# A minibinder against a ribonuclease HI-related protein from Desulfitobacteriaceae

Target (possibly a single domain): MDFEVYTDGSYINGRYSYGYAFIKDEQVVLESKGVGADLEAAKMRNVAGEIAAVQHAVERAKTMGVRICIYHDYSGISEWVNGNWQAKNKFTQAYVSYMRENHDYYELKKVTGHSGNRFNDYVDRLAKEALGIKP

Starting binder, 92 residues: SIERELRRVLREIIRRVIRESGDEDYEEEDFEQFFNFLLRQGLSGRGTEYEYVRDLFRDYLRAQFPDYDFDGDEEVLRLVREFVRLLRRLAQ

Modelled complex:
Amino acid sequence: MDFEVYTDGSYINGRYSYGYAFIKDEQVVLESKGVGADLEAAKMRNVAGEIAAVQHAVERAKTMGVRICIYHDYSGISEWVNGNWQAKNKFTQAYVSYMRENHDYYELKKVTGHSGNRFNDYVDRLAKEALGIKP
Amino acid sequence: SIERELRRVLREIIRRVIRESGDEDYEEEDFEQFFNFLLRQGLSGRGTEYEYVRDLFRDYLRAQFPDYDFDGDEEVLRLVREFVRLLRRLAQ
Repeated sequence: MDFEVYTDGSYINGRYSYGYAFIKDEQVVLESKGVGADLEAAKMRNVAGEIAAVQHAVERAKTMGVRICIYHDYSGISEWVNGNWQAKNKFTQAYVSYMRENHDYYELKKVTGHSGNRFNDYVDRLAKEALGIKP
Repeated sequence: SIERELRRVLREIIRRVIRESGDEDYEEEDFEQFFNFLLRQGLSGRGTEYEYVRDLFRDYLRAQFPDYDFDGDEEVLRLVREFVRLLRRLAQ
């Protein structure tokens, strides 16, 4: 694995967001955040943001030609891809297809969202900042 | 049996969540898949820790019932604690 990556999403008032950070030597070496544009995905609230963050991180890894280990705090990120949970809507089905197509670029690891991990806290703040949510 | 009791508690949770969310698309197949998933987790390693199981409930319910407020529903949280206690008994 070339980088550890932390991902998170957020939601307020019909809008969802994502944030990710690539980590090397215990430091953030690159990061991104944004607001999601898919109105149907927004119906999934925070889950839409969680998915968007992982997909954007994988796409960044593809563009860079690297493999990443993604630390996320939402069970569905892995459970839909591995088939333990059924992807029932278009947004989650597209996510599963994308992740299976691009399996060479990542591994997924779930962390507890209240673990006190500073990088998880960091990307939580990134996702909230994308929506204009104050700390 | 403990399994029957686990099933009863999960049905009570799901019925309340459906009532609170107004969602009509939840099917028996969905129930069975989630129930069997929870059993597999509870019978493996650290699968009976309250925070772990609670987080599985929260994450699943957020996906299935986006309008439902899991953290704010004290009755569902009580039922999840009951579910965890039963799961621990099964795992012994």

The site runs from the target's Y74, S75, E79 and W80 to a loop carrying N84, W85, Q86 and K88, with K43, M44, R45 and K110 nearby. The binder meets it with helix 2, helix 3 and the following loop. Nothing here is measured: all structures and binding effects are model predictions.

## The loop and the two helices

With P66K/D67Q, the binder is predicted to hold the target far less firmly. In the starting design, our current lead, loop residue P66 rests against target K43 and M44, and D67 pairs with target R45. The variant cannot be placed reliably; adding positive charge and removing an acid may suit this basic patch poorly.

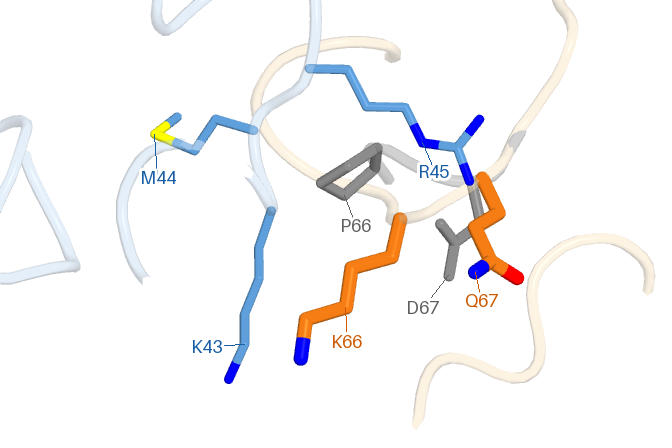
P66K/D67Q overlaid on the earlier pose near target K43, M44 and R45, with old side chains gray, new ones orange and target residues blue. Here and below, any dashes link polar atoms that lie close in one sampled model; the text counts only contacts that most of the models share.

The affinity of F37Y/R40Y is estimated to be lower than the current lead's. On helix 2, Y37 keeps the phenylalanine's packing against target E79, N84 and W85 and adds a hydrogen bond to E79. Y40 loses the arginine's faint touch on target N84. These contacts don't explain the drop.

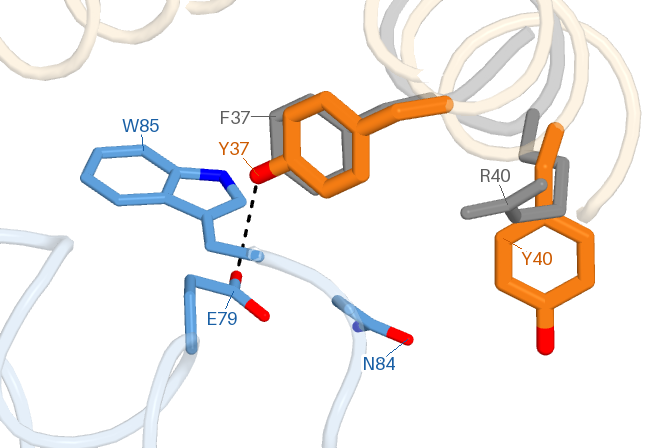
F37Y/R40Y beside target E79, N84 and W85.

Predicted binding by D59I/A63I trails the current lead badly, with no dependable pose. On helix 3, D59 hydrogen-bonds to target Y74 and S75 and forms a salt bridge with K110, while A63 sits against target W80. Isoleucine lacks the polar side chain at 59 and may be too bulky at 63.

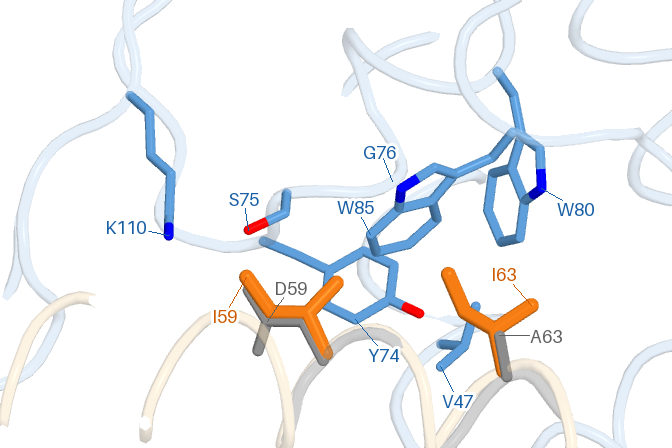
D59I/A63I overlaid on the earlier pose near target Y74, S75, W80 and K110.

D30W/D59E is probably a much worse binder, going by the model, and its placement is uncertain. Tryptophan cannot replace the salt bridge from D30, on helix 2, to target K88. Glutamate keeps the charge at 59 but may overshoot target S75.

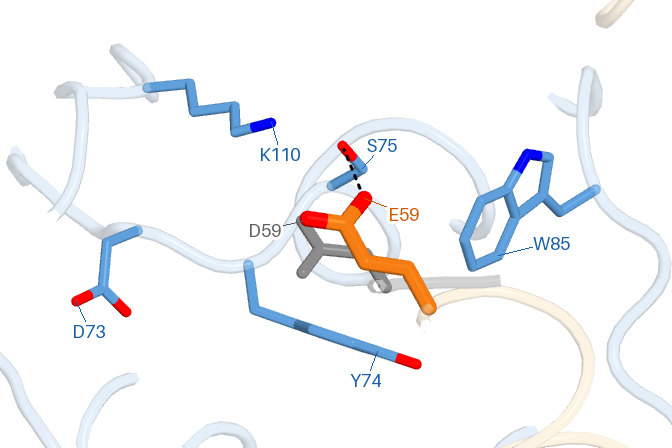
D59E beside target Y74, S75 and K110.

With D59N/Y60A, the computed hold is far weaker and no clear pose emerges. Asparagine keeps the aspartate's shape without the charge that pairs with target K110, and alanine removes the ring lying against target W85. Either loss could be responsible.

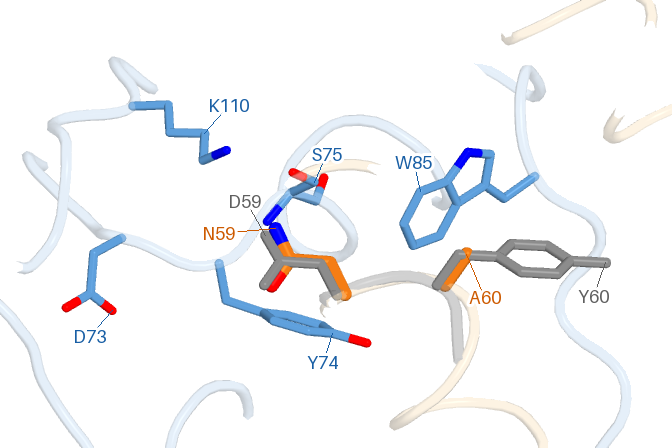
D59N/Y60A overlaid on the earlier pose near target S75, W85 and K110.

Estimated affinity for E51Y/D59L is far below the current lead's, and the model cannot settle on a placement. E51, on helix 3, has no lasting target contact, so I suspect leucine's inability to hydrogen-bond with target S75, though the pair doesn't prove it.

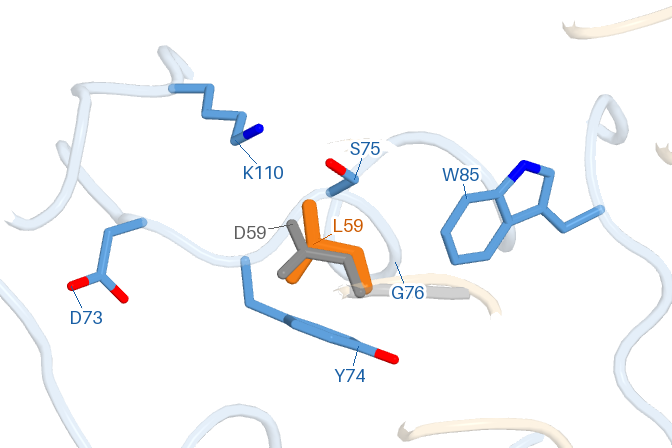
D59L overlaid on the earlier pose near target Y74, S75 and K110.

Modelled binding by F37K/R40L falls well behind, again without a trustworthy pose. A flexible, charged lysine is plausibly a poor substitute for the ring against target W85, even with E79 nearby. R40 only grazes target N84 in the current lead.

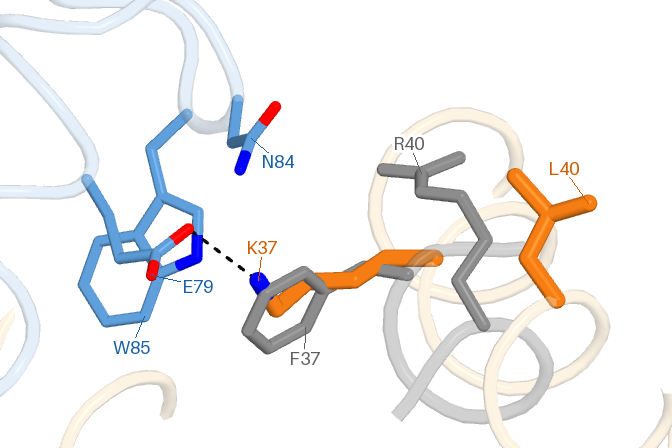
F37K/R40L beside target E79, N84 and W85.

## Helix 3 along target S75, W80 and K110

D59E/A63R is expected to be a much worse binder and cannot be positioned with confidence. Both side chains grow, so glutamate may misalign the hydrogen bonds to target S75 while arginine crowds target W80.

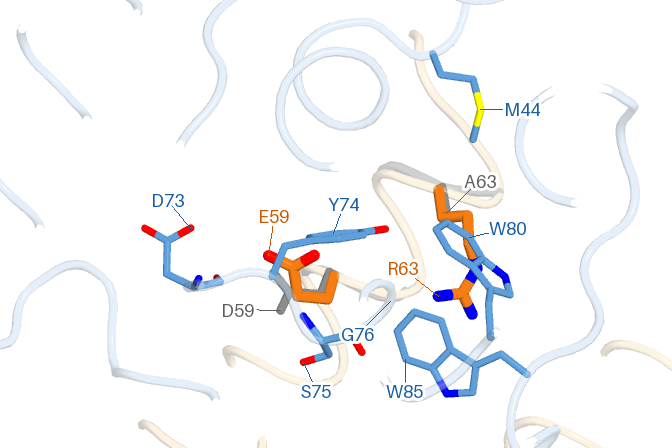
D59E/A63R overlaid on the earlier pose near target Y74, S75 and W80.

With D59F/Y60A, the predicted grip is far looser and the binding mode unresolved. The pair puts a nonpolar ring where an acid serves target S75 and K110, and strips the ring that covers target W85.

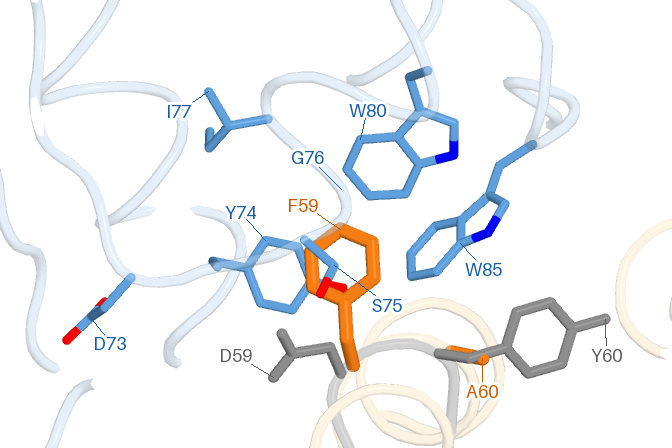
D59F/Y60A overlaid on the earlier pose near target Y74, S75 and W85.

The E51D/D59E variant's estimated affinity is lower than the current lead's, though less drastically. Its pose is also unreliable. Both charges survive and E51 has no stable target partner, which suggests that side-chain length matters at 59.

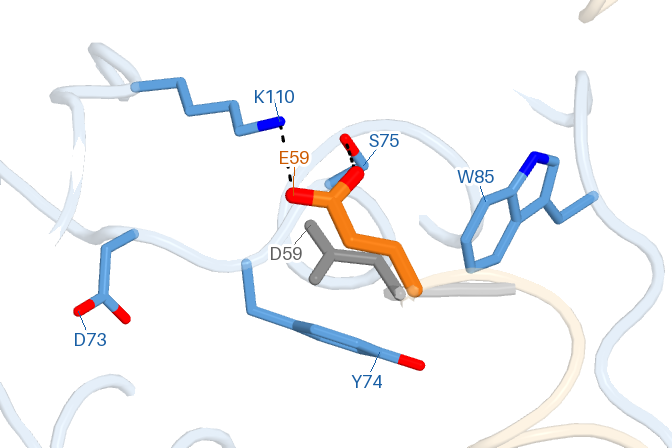
D59E beside target D73, Y74, S75 and K110.

Predicted binding by L39V/D55E surpasses that of the current lead, so both mutations carry forward. On helix 3, D55 only brushes target K110, whereas the longer E55 forms a salt bridge with it, and D59 loses its own. Position 39, on helix 2, makes no regular target contact either way. The extra reach is a plausible cause, but it is not isolated.

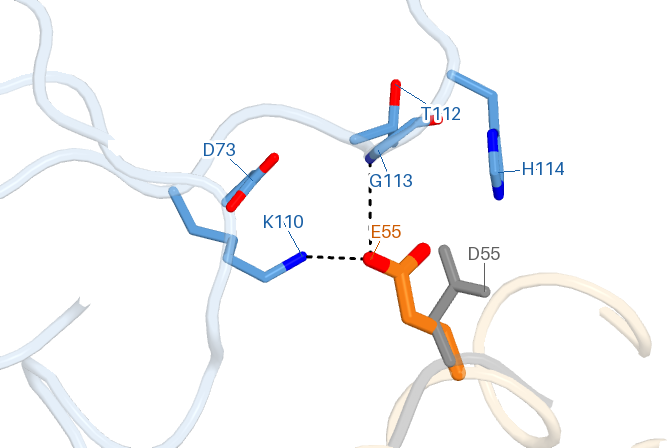
D55E beside target K110 and T112.

E55D/A63K is probably a much worse binder, according to the model, which finds no convincing pose. It shortens the acid that reaches target K110 and puts a long, charged side chain against target W80. Both could contribute.

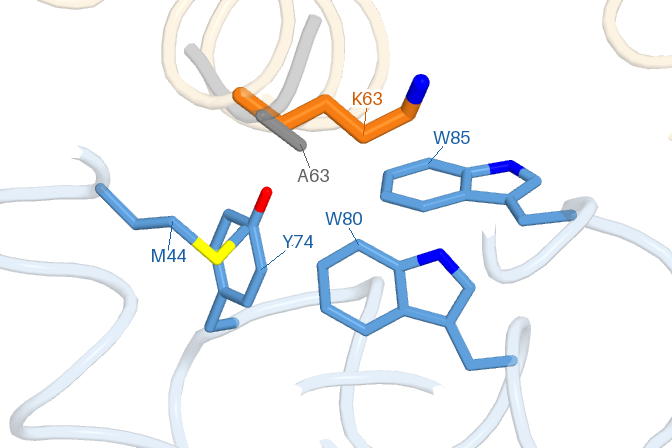
A63K beside target Y74, W80 and W85.

## The end of helix 3 and the loop

With Q64Y/D67S, the binder is predicted to hold on more firmly, and this becomes the current lead. Q64 hardly reaches target K88, but Y64 lies against W85 and K88 and hydrogen-bonds to W80 and the Q86 backbone. S67 gives up the salt bridge with target R45. On helix 2, R40 and Q41 gain polar contacts with target E79, and F37 trades target N84 for S75. Tyrosine's combination of ring and hydroxyl seems the likeliest source of the gain.

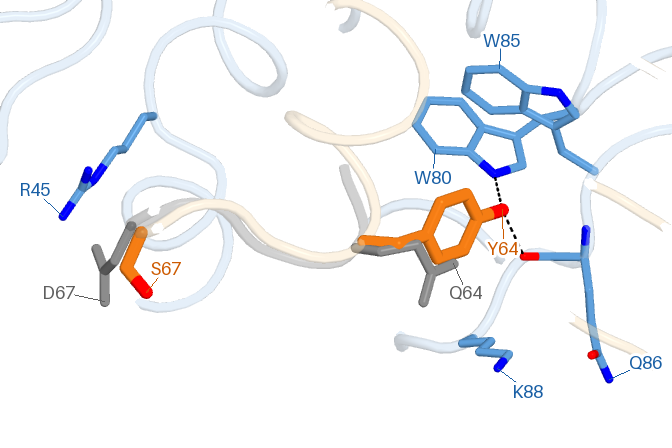
Q64Y/D67S beside target R45, W80, W85, Q86 and K88.

The affinity of L56I/P66Y is estimated to be below the current lead's. Y66 replaces proline's backbone hydrogen bond to target R45 with packing on K43 and M44 and a hydrogen bond to N89. Position 56 shifts its light contact from target S75 and K110 to W85. Helix 2 contacts also rearrange, including loss of R40's salt bridge to target E79, which may offset the tyrosine's gains.

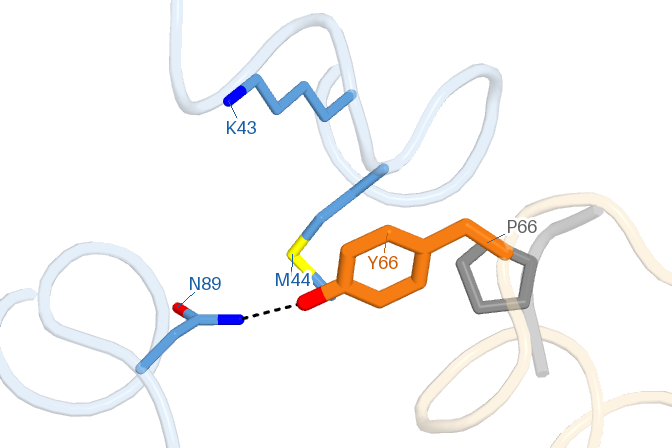
P66Y beside target K43, M44 and N89.

Computed binding by P66Y/Y68D trails the current lead. D68 forms a salt bridge with target R45 where Y68 had no persistent contact, but Y66 now only skims target K43 and R45. R40 again loses its salt bridge to target E79, so the new charge pair may come at the expense of the wider fit.

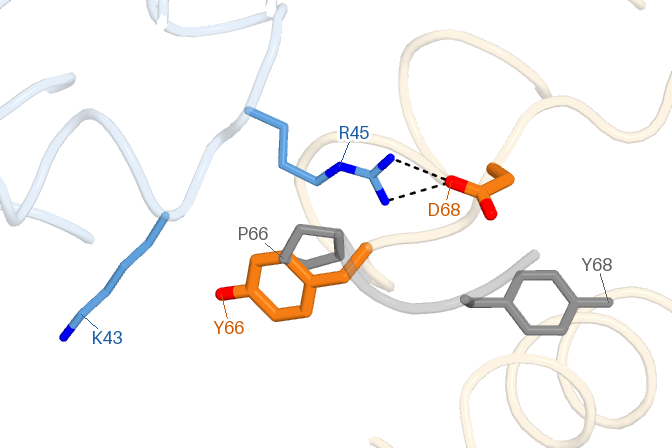
P66Y/Y68D beside target K43 and R45.

Q33L/A63R is likely a much worse binder in the model, with no credible placement. On helix 2, Q33 sits against target N84 and W85 and hydrogen-bonds to the Q86 backbone, which a leucine side chain cannot do. Arginine may also overfill A63's spot against target W80 and W85.

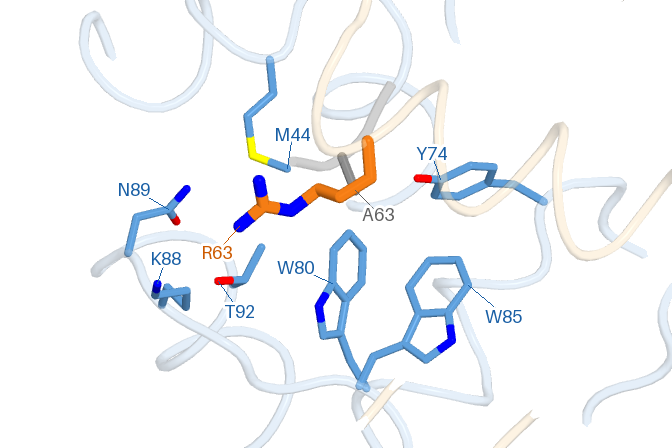
A63R beside target Y74, W80 and W85.

With A63G/P66Y, the predicted hold is firmer, and the design takes over as current lead. G63 exchanges alanine's packing on target W80 and W85 for a backbone hydrogen bond to Y74, and Y64 gains packing on target W80. Y66 meets target K43, M44 and N89, as it does with L56I. Glycine may let the helix sit closer, but the credit belongs to the pair.

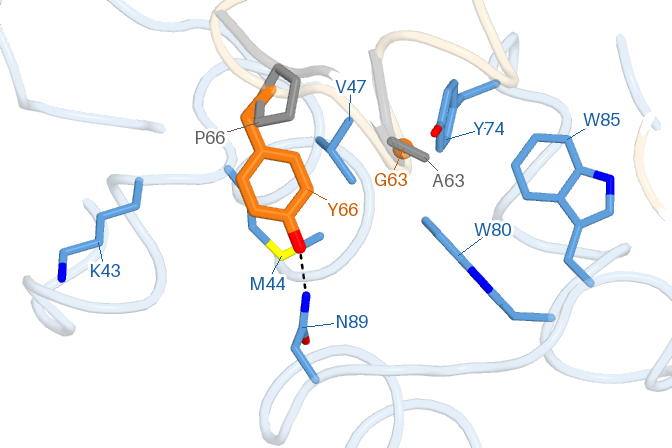
A63G/P66Y beside target K43, M44, Y74, W80 and N89.

Estimated affinity for R46N/Y66F is close to that of the current lead, which stays in place. F66 keeps target M44 but loses K43 and the hydrogen bond to N89, and loop residue N46 drops the arginine's slight contact with target T112. The hydroxyl at 66 therefore looks dispensable, at least in this pair.

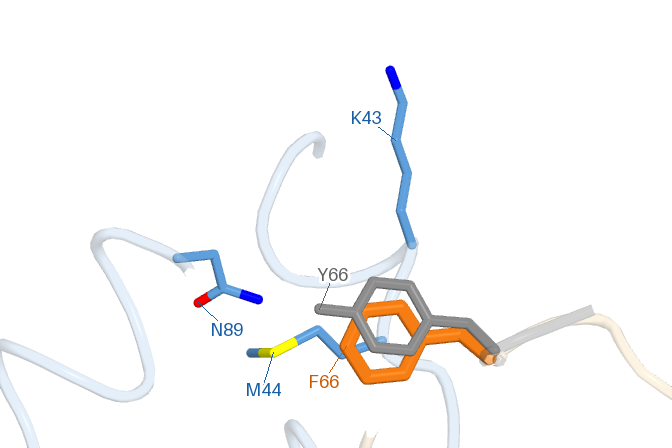
Y66F beside target K43, M44 and N89.

## The whole interface

The best design carries L39V/D55E/A63G/Q64Y/P66Y/D67S. It is predicted to bind far better than the start, with a confidently modelled interface in which E55 and D59 both pair with target K110.

Final binder: SIERELRRVLREIIRRVIRESGDEDYEEEDFEQFFNFLVRQGLSGRGTEYEYVRELFRDYLRGYFYSYDFDGDEEVLRLVREFVRLLRRLAQ

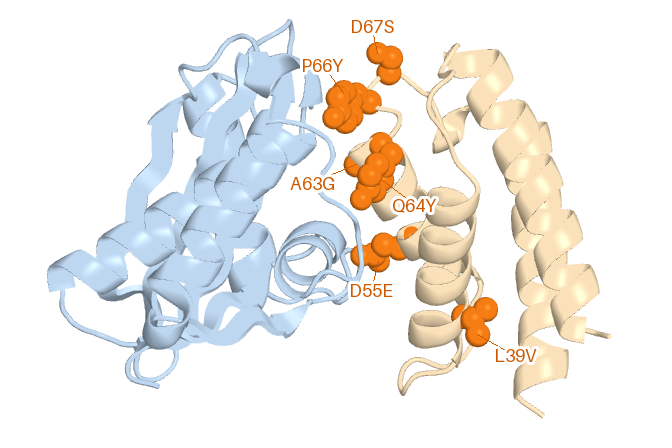
The final complex, with the target pale blue, the binder pale orange and side chains that differ from the start as orange spheres.

The predictions favor a short acid at binder position 59, facing target Y74 and S75, and a longer one at 55 for target K110. They favor aromatic rings at 37, 60 and 64 around target W85, with Y64 also engaging W80 and Q86. Position 63 does best as glycine, together with tyrosine or phenylalanine at 66 against target M44. Polar contacts complete the interface: binder D30 with target K88, Q33 with the Q86 backbone, and R40 and Q41 with E79.

Avoid replacing D59, even with glutamate or asparagine, putting bulk at 63, or removing the rings at 37 and 60. Every design that does so is predicted to bind worse, although each also carries a second mutation. A salt bridge to target R45 appears optional.